# An antibody Fv against TipA

The target was the HTH-type transcriptional activator TipA from a Bacillota bacterium.

Target sequence: MTNKEKFEGFKQKLIDDNEKKYGKEIREKYGEDTVNKSNAKMMNLTEEQYEKMIQVGKELEETLAEAFKTGDPAGELAQKAADLHKQWLGFSWPQYNKEAHAGLAQMYVEDERFTAYYDKEQPGTAEFLRDAIFIYTGMEK

Starting Fv, numbered sequentially along each chain: VH: QVQLLQSGAELVRPGSSVKISCKASGYTFRSHSIHWVKQRPGQGLEWIGQIYISSGAAHYNGNFRDKATLTADKSSSTAYMHLSSLTSEDSAVYFCARRLIGANALAYWGQGTLVTVSA VL: DIQMTQSPASLSVSVGETVTITCRASENINNQLIWYQQKQGKSPQLLVYAASKLADGVPSRFSGSGSGTQYSLKINSLQSEDFGSYYCQHSYYAQWTFGAGTKLEIK

This is the structural model for those sequences.
């Protein structure tokens, strides 16, 4: 099995795991076509693009941790974290939409599985990121 | 419509404690933090702290770190503030408030709870 | 900590006059400035956020302005229902700090 074939299998497993865990809820929220297009975009990522996505995700986590210490979701670090989150979504989202970005951020707080992901090191981080993204997108609620 | 309904006035003795409730309605309780604010008679506003409902994590003004404890019960949509070791300095009206998401502004306020600490 | 200096501490004015209340921050707070009105015996009410955005239902005679370290709330053509206390607030670095307040009394 070539390295390319191992990578394609790895991506397929990630998509299958995500579908198993979240697929029903995400399709109900965003629609079948949107989810299928996002999964196809993920499968089309090259190894270089995938490595970049991981790098952006790591930078997001580091920036968000520092921003959370400031407690200011409107501050420079928190807004940088929101922008990194947008960049990270760009690897899977066919087209960026501010309302969809804010809607996803709201789900991070409303769905305990997403909350647990962001709160794994510091409780309250998911809500902080949601606040930062609402400011970033200009949405209010 | 967003509403925050606080528990009634408390008359308490020095050295005792009190627990104030703030029942929320008209929104998804777990997805919005609750803030607490103190106002002594005839004086200004002082921020006590906030609680992230989803996690239960709370952040405090340093002046209140050993005075106030913030908790929440998601099943009853109610936030609580426990004040300990009460003195006359703790006699005040206490407000709960919820922020407008997308701004650092307290858009929704409870009606206030008067706490009177009297020997 | 970022200090807030609110002035004046009190005003006695007549209906129809124009009033300006100011807040000065010890450091740049990047327009993260909020104004509240509190009538006697009532809860505070949000007037202005992000330095200049009016909250829903706030009359257009209220306006906020400023940037950096200097901010103002202006009330044009004062009405009798506008008396009460006014507070500025910032939340920079999770320091939810209120100004000392301005008591607005109507002659």
């Amino acid at each position: 099995m070539t390295n390319k074939e191992k990578f394609e299998g790895f991506k397929q497993k990630l998509i299958d795991d995500n579908e198993k865990k979240y697929g029903k809820e995400i399709r109900e929220k965003y629609g079948e076509d949107t989810v299928n297009k996002s999964n196809a975009k993920m499968m089309n990522l090259t190894e270089e693009q995938y490595e970049k996505m991981i790098q952006v995700g790591k930078e997001l986590e580091e920036t968000l941790a520092e921003a959370f210490k400031t407690g200011d979701p409107a501050g420079e670090l928190a807004q940088k974290a929101a922008d990194l989150h947008k960049q990270w979504l760009g690897f899977s989202w066919p087209q960026y939409n501010k309302e969809a970005h804010a809607g996803l951020a709201q789900m991070y707080v409303e769905d305990e599985r997403f909350t647990a992901y962001y709160d794994k090191e510091q409780p309250g981080t998911a809500e902080f990121l949601r606040d930062a993204i609402f400011i970033y997108t200009g949405m209010e609620k | 419509q967003v509403q925050l309904l606080q528990s009634g006035a408390e008359l308490v003795r020095p050295g005792s404690s009190v627990k104030i409730s703030c029942k929320a309605s008209g929104y998804t309780f777990r997805s919005h933090s609750i803030h607490w604010v103190k106002q002594r008679p005839g004086q200004g506003l002082e921020w006590i702290g906030q609680i992230y409902i989803s996690s239960g994590a709370a952040h405090y003004n340093g002046n209140f770190r050993d005075k106030a404890t913030l908790t929440a019960d998601k099943s009853s949509s109610t936030a609580y503030m426990h004040l300990s070791s009460l003195t006359s300095e703790d006699s005040a009206v206490y407000f709960c408030a919820r922020r407008l998401i997308g701004a650092n502004a307290l858009a929704y306020w409870g009606q206030g709870t008067l706490v009177t600490v009297s020997a | 900590d970022i200090q807030m200096t609110q002035s004046p501490a009190s005003l006695s004015v007549s209906v129809g006059e124009t009033v300006t209340i100011t807040c000065r921050a010890s450091e740049n707070i990047n327009n993260q400035l909020i104004w509240y009105q509190q009538k006697q015996g009532k809860s505070p009410q949000l007037l202005v956020y992000a330095a200049s955005k009016l909250a829903d239902g706030v009359p257009s005679r209220f306006s906020g302005s400023g940037s950096g370290t200097q901010y103002s709330l202006k009330i044009n053509s004062l009405q009798s229902e506008d008396f009460g206390s006014y507070y500025c607030q910032h939340s920079y670095y999770a320091q939810w700090t209120f100004g000392a307040g301005t008591k607005l009394e109507i002659k």

All structures and binding outcomes here were computed, not measured.

## The heavy-chain loops

The first trial was VH A57→G, in CDR-H2, where the alanine rested against target P123. Predicted binding moved upward, and this design became the incumbent. Glycine only grazed P123, but VH Y52 now packed against that proline, while VH S33 and S54 gained hydrogen bonds to target E127 and T115. Hydrogen bonds from VH R30, VH S55 and VL Y49 were lost. The benefit probably came from the loop settling differently, with packing at position 57 itself worth little.

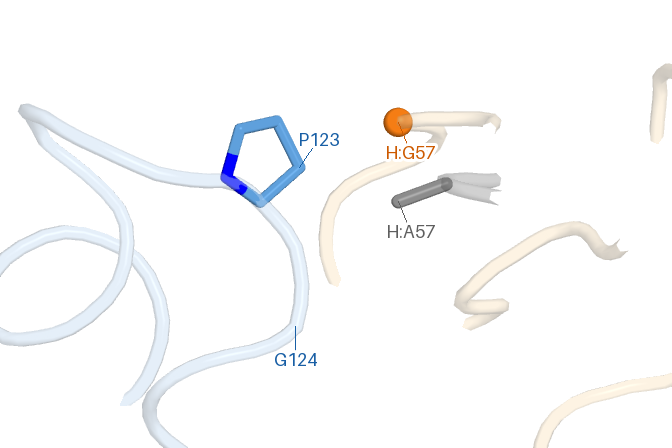
VH A57→G beside target P123 and G124, with the old side chain in gray, the new in orange and target residues in blue. Throughout, dashed lines are the polar contacts of just the one model drawn; some don't hold up in repeat predictions, and the text doesn't count them.

VH G57→L put a branched hydrocarbon at the same position, where glycine scarcely reached target P123. Modelled affinity slipped below the incumbent's. Leucine did pack against the proline, but VH Y52 lost its packing on target E127, and VH S55 let go of target D119. The added bulk seems to have displaced more useful neighbours.

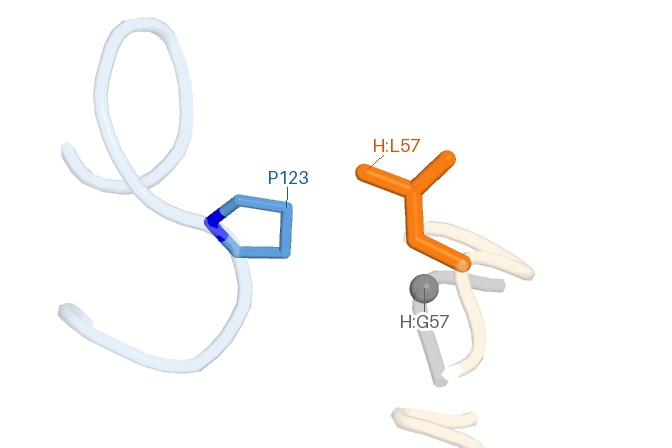
VH G57→L with target P123.

In CDR-H3, VH G102→Y replaced a glycine lying lightly against target P73, D131 and I135. The predicted consequence was a loss of binding. The tyrosine merely brushed I135, although VL Y93 gained a backbone hydrogen bond with target K69. The ring apparently found no pocket to repay the loss of glycine's compactness and flexibility.

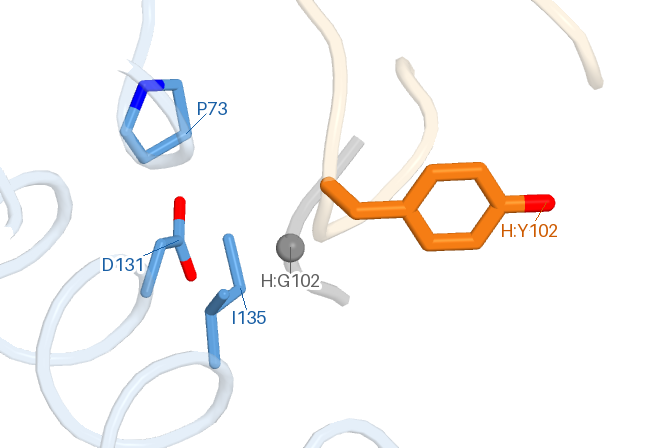
VH G102→Y with target P73, D131 and I135.

VH G57→D introduced a negative charge at the glycine skirting target P123. Carrying it, the Fv was predicted to bind far worse than the incumbent. The aspartate could not be placed with confidence, so there were no contacts to interpret. Repulsion from nearby target D119 was one possible cause, as was the cost of stripping water from a carboxylate beside a proline.

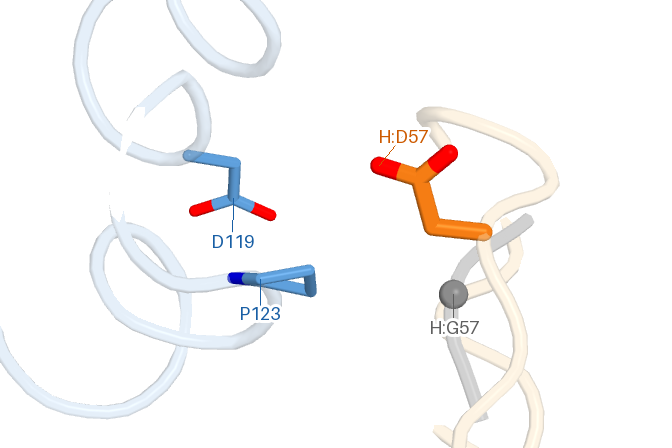
VH G57→D with target D119 and P123.

VH S31→H altered a CDR-H1 serine that hydrogen-bonded to target Q106, packed against V109 and bonded through its backbone to R130. In the model, the replacement impaired recognition of TipA. Histidine kept those interactions and added packing on target Q106 and E110. However, VH R30 lost its salt bridge to target E112, and VH S55 its packing on target D119. The larger ring may have nudged the heavy chain out of position, offsetting its local gains.

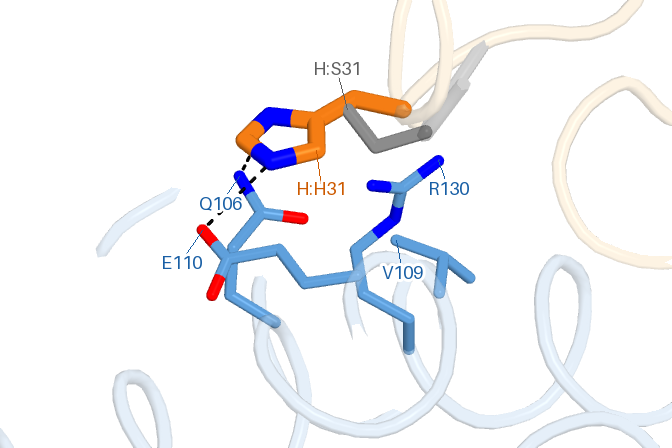
VH S31→H with target Q106, V109, E110 and R130.

## CDR-L3 and CDR-L1

VL Y93→N replaced a CDR-L3 tyrosine that lay against target K69 and T70 and shared a backbone hydrogen bond with T70. Computed binding rose, and the design became the incumbent, now also carrying VH G57. The asparagine made its backbone bond with K69 instead, and VH N104 came to rest on target G71. Meanwhile, the VH R30 salt bridge and the VH S55 contacts with target D119 disappeared. A smaller polar residue may have fitted this helix end more easily, though the contacts alone did not explain the gain.

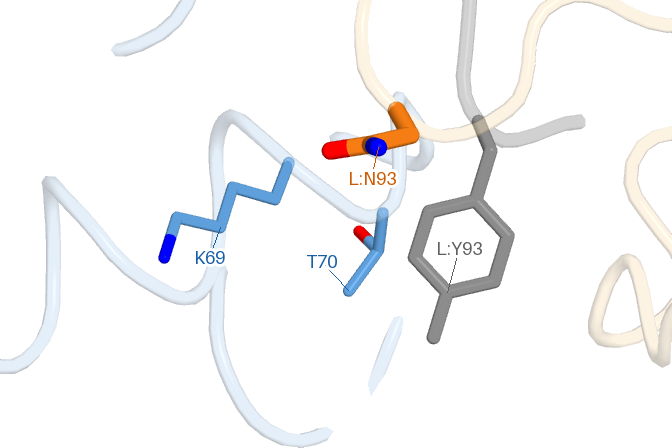
VL Y93→N with target K69 and T70.

Next door, VL A94→G removed the methyl group that packed against target F68. Predicted affinity fell. Glycine held no stable contact with TipA, and although some interactions formed elsewhere, VH S54, H59 and G102 lost hydrogen bonds. The methyl probably supplied a useful nonpolar contact with the aromatic ring, and glycine may also have loosened the loop.

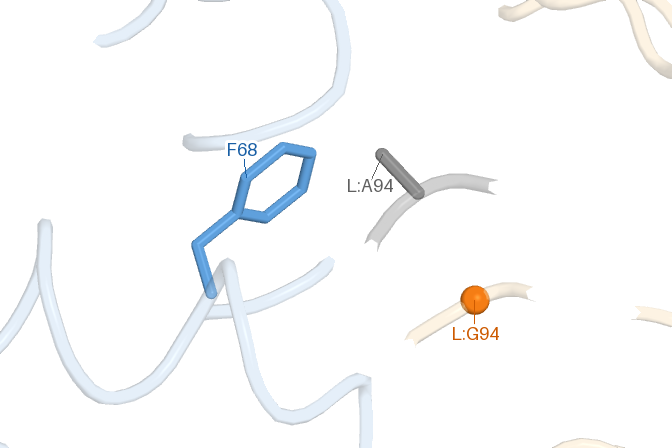
VL A94→G with target F68.

VL Y92→R exchanged another CDR-L3 tyrosine, which leaned on target T70, for a long, positively charged side chain. The model showed essentially no difference in binding, and the incumbent stayed. Arginine hardly touched T70. VL Q32 traded its hydrogen bond to target D72 for one to the G71 backbone, among other shifts. These changes seem to have balanced, suggesting that the tyrosine's packing was dispensable.

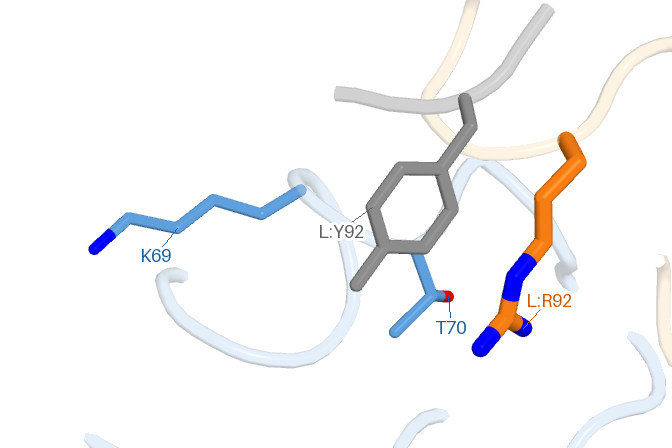
VL Y92→R with target K69 and T70.

In CDR-L1, VL Q32→Y replaced a glutamine that both hydrogen-bonded to and packed against target D72. The resulting Fv was expected to bind much more weakly than the incumbent. No reliable pose emerged for the tyrosine, leaving the cause uncertain. A rigid ring may simply not have fitted against this target loop as the slender, flexible amide had.

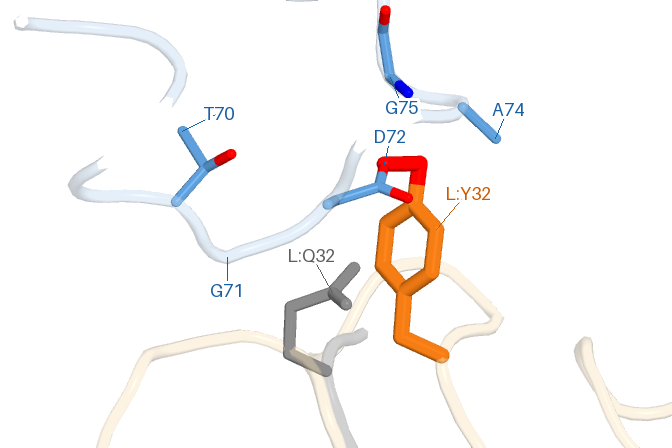
VL Q32→Y with target T70, G71, D72, A74 and G75.

## CDR-H2 and CDR-H3

VH H59→G removed a CDR-H2 histidine that hydrogen-bonded to target Q122 and packed against P123. Modelled recognition was severely impaired. Glycine made no lasting contact, and the disturbance spread: VH N104 left target G71, and VL N93 lost its backbone bond with target K69. VH I101 gained packing on target F134, evidently too little to compensate. The histidine probably helped seat both chains on the target.

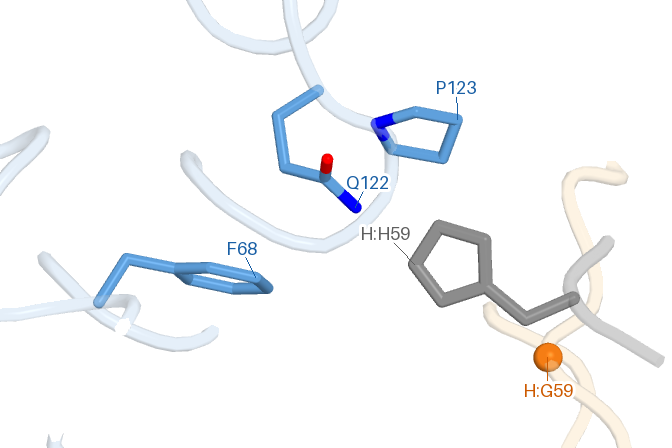
VH H59→G with target F68, Q122 and P123.

VH R99→K changed a CDR-H3 arginine that formed salt bridges with target E127 and D131 but also sat close to the like charge of target R130. Predicted binding improved, and this design became the incumbent, retaining VH G57 and VL N93. Lysine kept the D131 bridge, gave up E127 and no longer crowded R130. VH S55 regained its hydrogen bond to target D119, VH I101 packed on target F134 and VL Y92 on target D72, while VH S54 and H59 lost hydrogen bonds. The more compact charged group probably reached the acid with less repulsion from the neighbouring arginine.

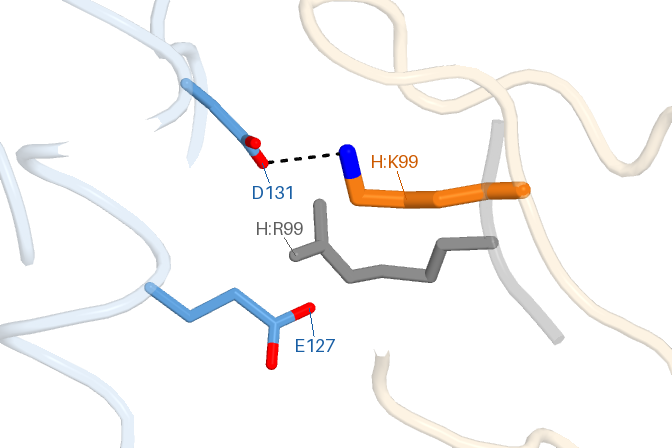
VH R99→K with target E127 and D131.

VH Y52→R replaced the CDR-H2 tyrosine that lay across target P123, G124 and E127. Computed affinity dropped sharply. The model gave no trustworthy placement for the arginine, so any explanation was tentative. Despite the acids nearby, a flexible charged chain was probably a poor substitute for a flat ring covering proline and glycine.

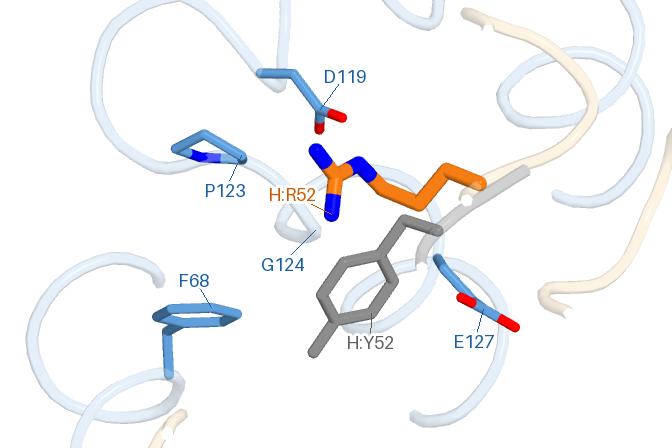
VH Y52→R with target F68, D119, P123, G124 and E127.

VH G57→S added a small polar side chain where glycine was only just touching target P123. Predicted binding was about level with the incumbent's, and glycine was retained. Serine packed against the proline, while VH S55 lost its hydrogen bond to target D119, apparently an even trade. Since serine was tolerated, albeit in a later background than alanine, size alone did not explain this position's preferences.

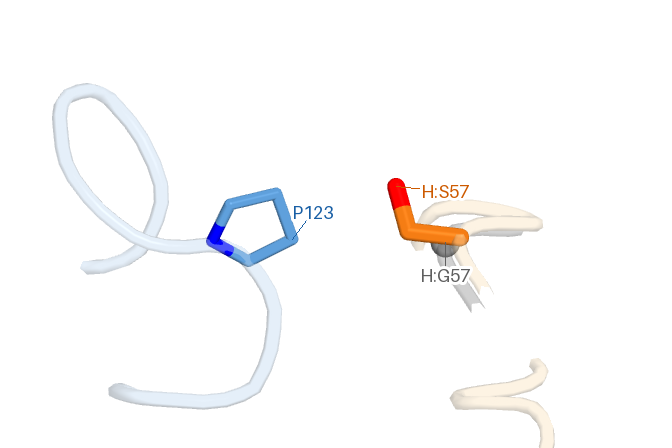
VH G57→S with target P123.

## The VL framework

VL Y49→F removed the hydroxyl from a framework tyrosine that made only glancing contact with target K141. In the model, recognition was left essentially intact, and the incumbent was kept. Phenylalanine had no persistent target contact. The tyrosine's original hydrogen bond to target E140 had vanished in the first trial, so the hydroxyl probably had little left to contribute.

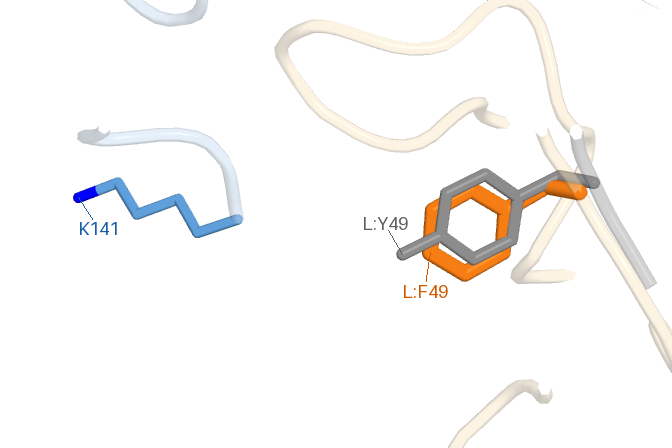
VL Y49→F with target K141.

## The interface as a whole

The best design carried VH A57→G, VH R99→K and VL Y93→N. It was predicted to bind far better than the starting Fv, with moderate confidence in the modelled interface.

Final sequence: VH: QVQLLQSGAELVRPGSSVKISCKASGYTFRSHSIHWVKQRPGQGLEWIGQIYISSGGAHYNGNFRDKATLTADKSSSTAYMHLSSLTSEDSAVYFCARKLIGANALAYWGQGTLVTVSA VL: DIQMTQSPASLSVSVGETVTITCRASENINNQLIWYQQKQGKSPQLLVYAASKLADGVPSRFSGSGSGTQYSLKINSLQSEDFGSYYCQHSYNAQWTFGAGTKLEIK

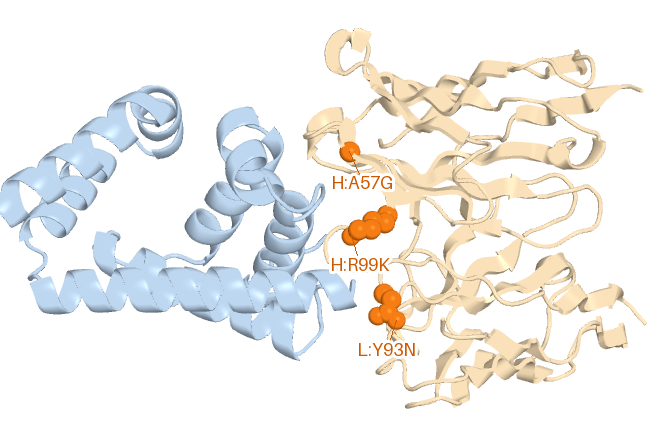
The whole final complex, with TipA in pale blue, the Fv in pale orange and side chains differing from the start as orange spheres.

The predictions favored an aromatic ring at VH 52 over target P123, G124 and E127, histidine at VH 59 near target F68 and P123, and lysine at VH 99 paired with target D131. On the light chain, they favored glutamine at VL 32 beside target D72, asparagine at VL 93 by target K69 and T70, and alanine over glycine at VL 94. VH S33 bonding to target E127 and VH I101 packing on target R130 and F134 also supported the modelled interface, but were never varied.

Small residues were preferred around these anchors: serine at VH 31, glycine at VH 102, and glycine or serine at VH 57. VL 49 and VL 92 each tolerated the replacement tried. Above all, the predictions argued against an acid at VH 57, arginine at VH 52, tyrosine at VL 32 and removal of the VH 59 side chain.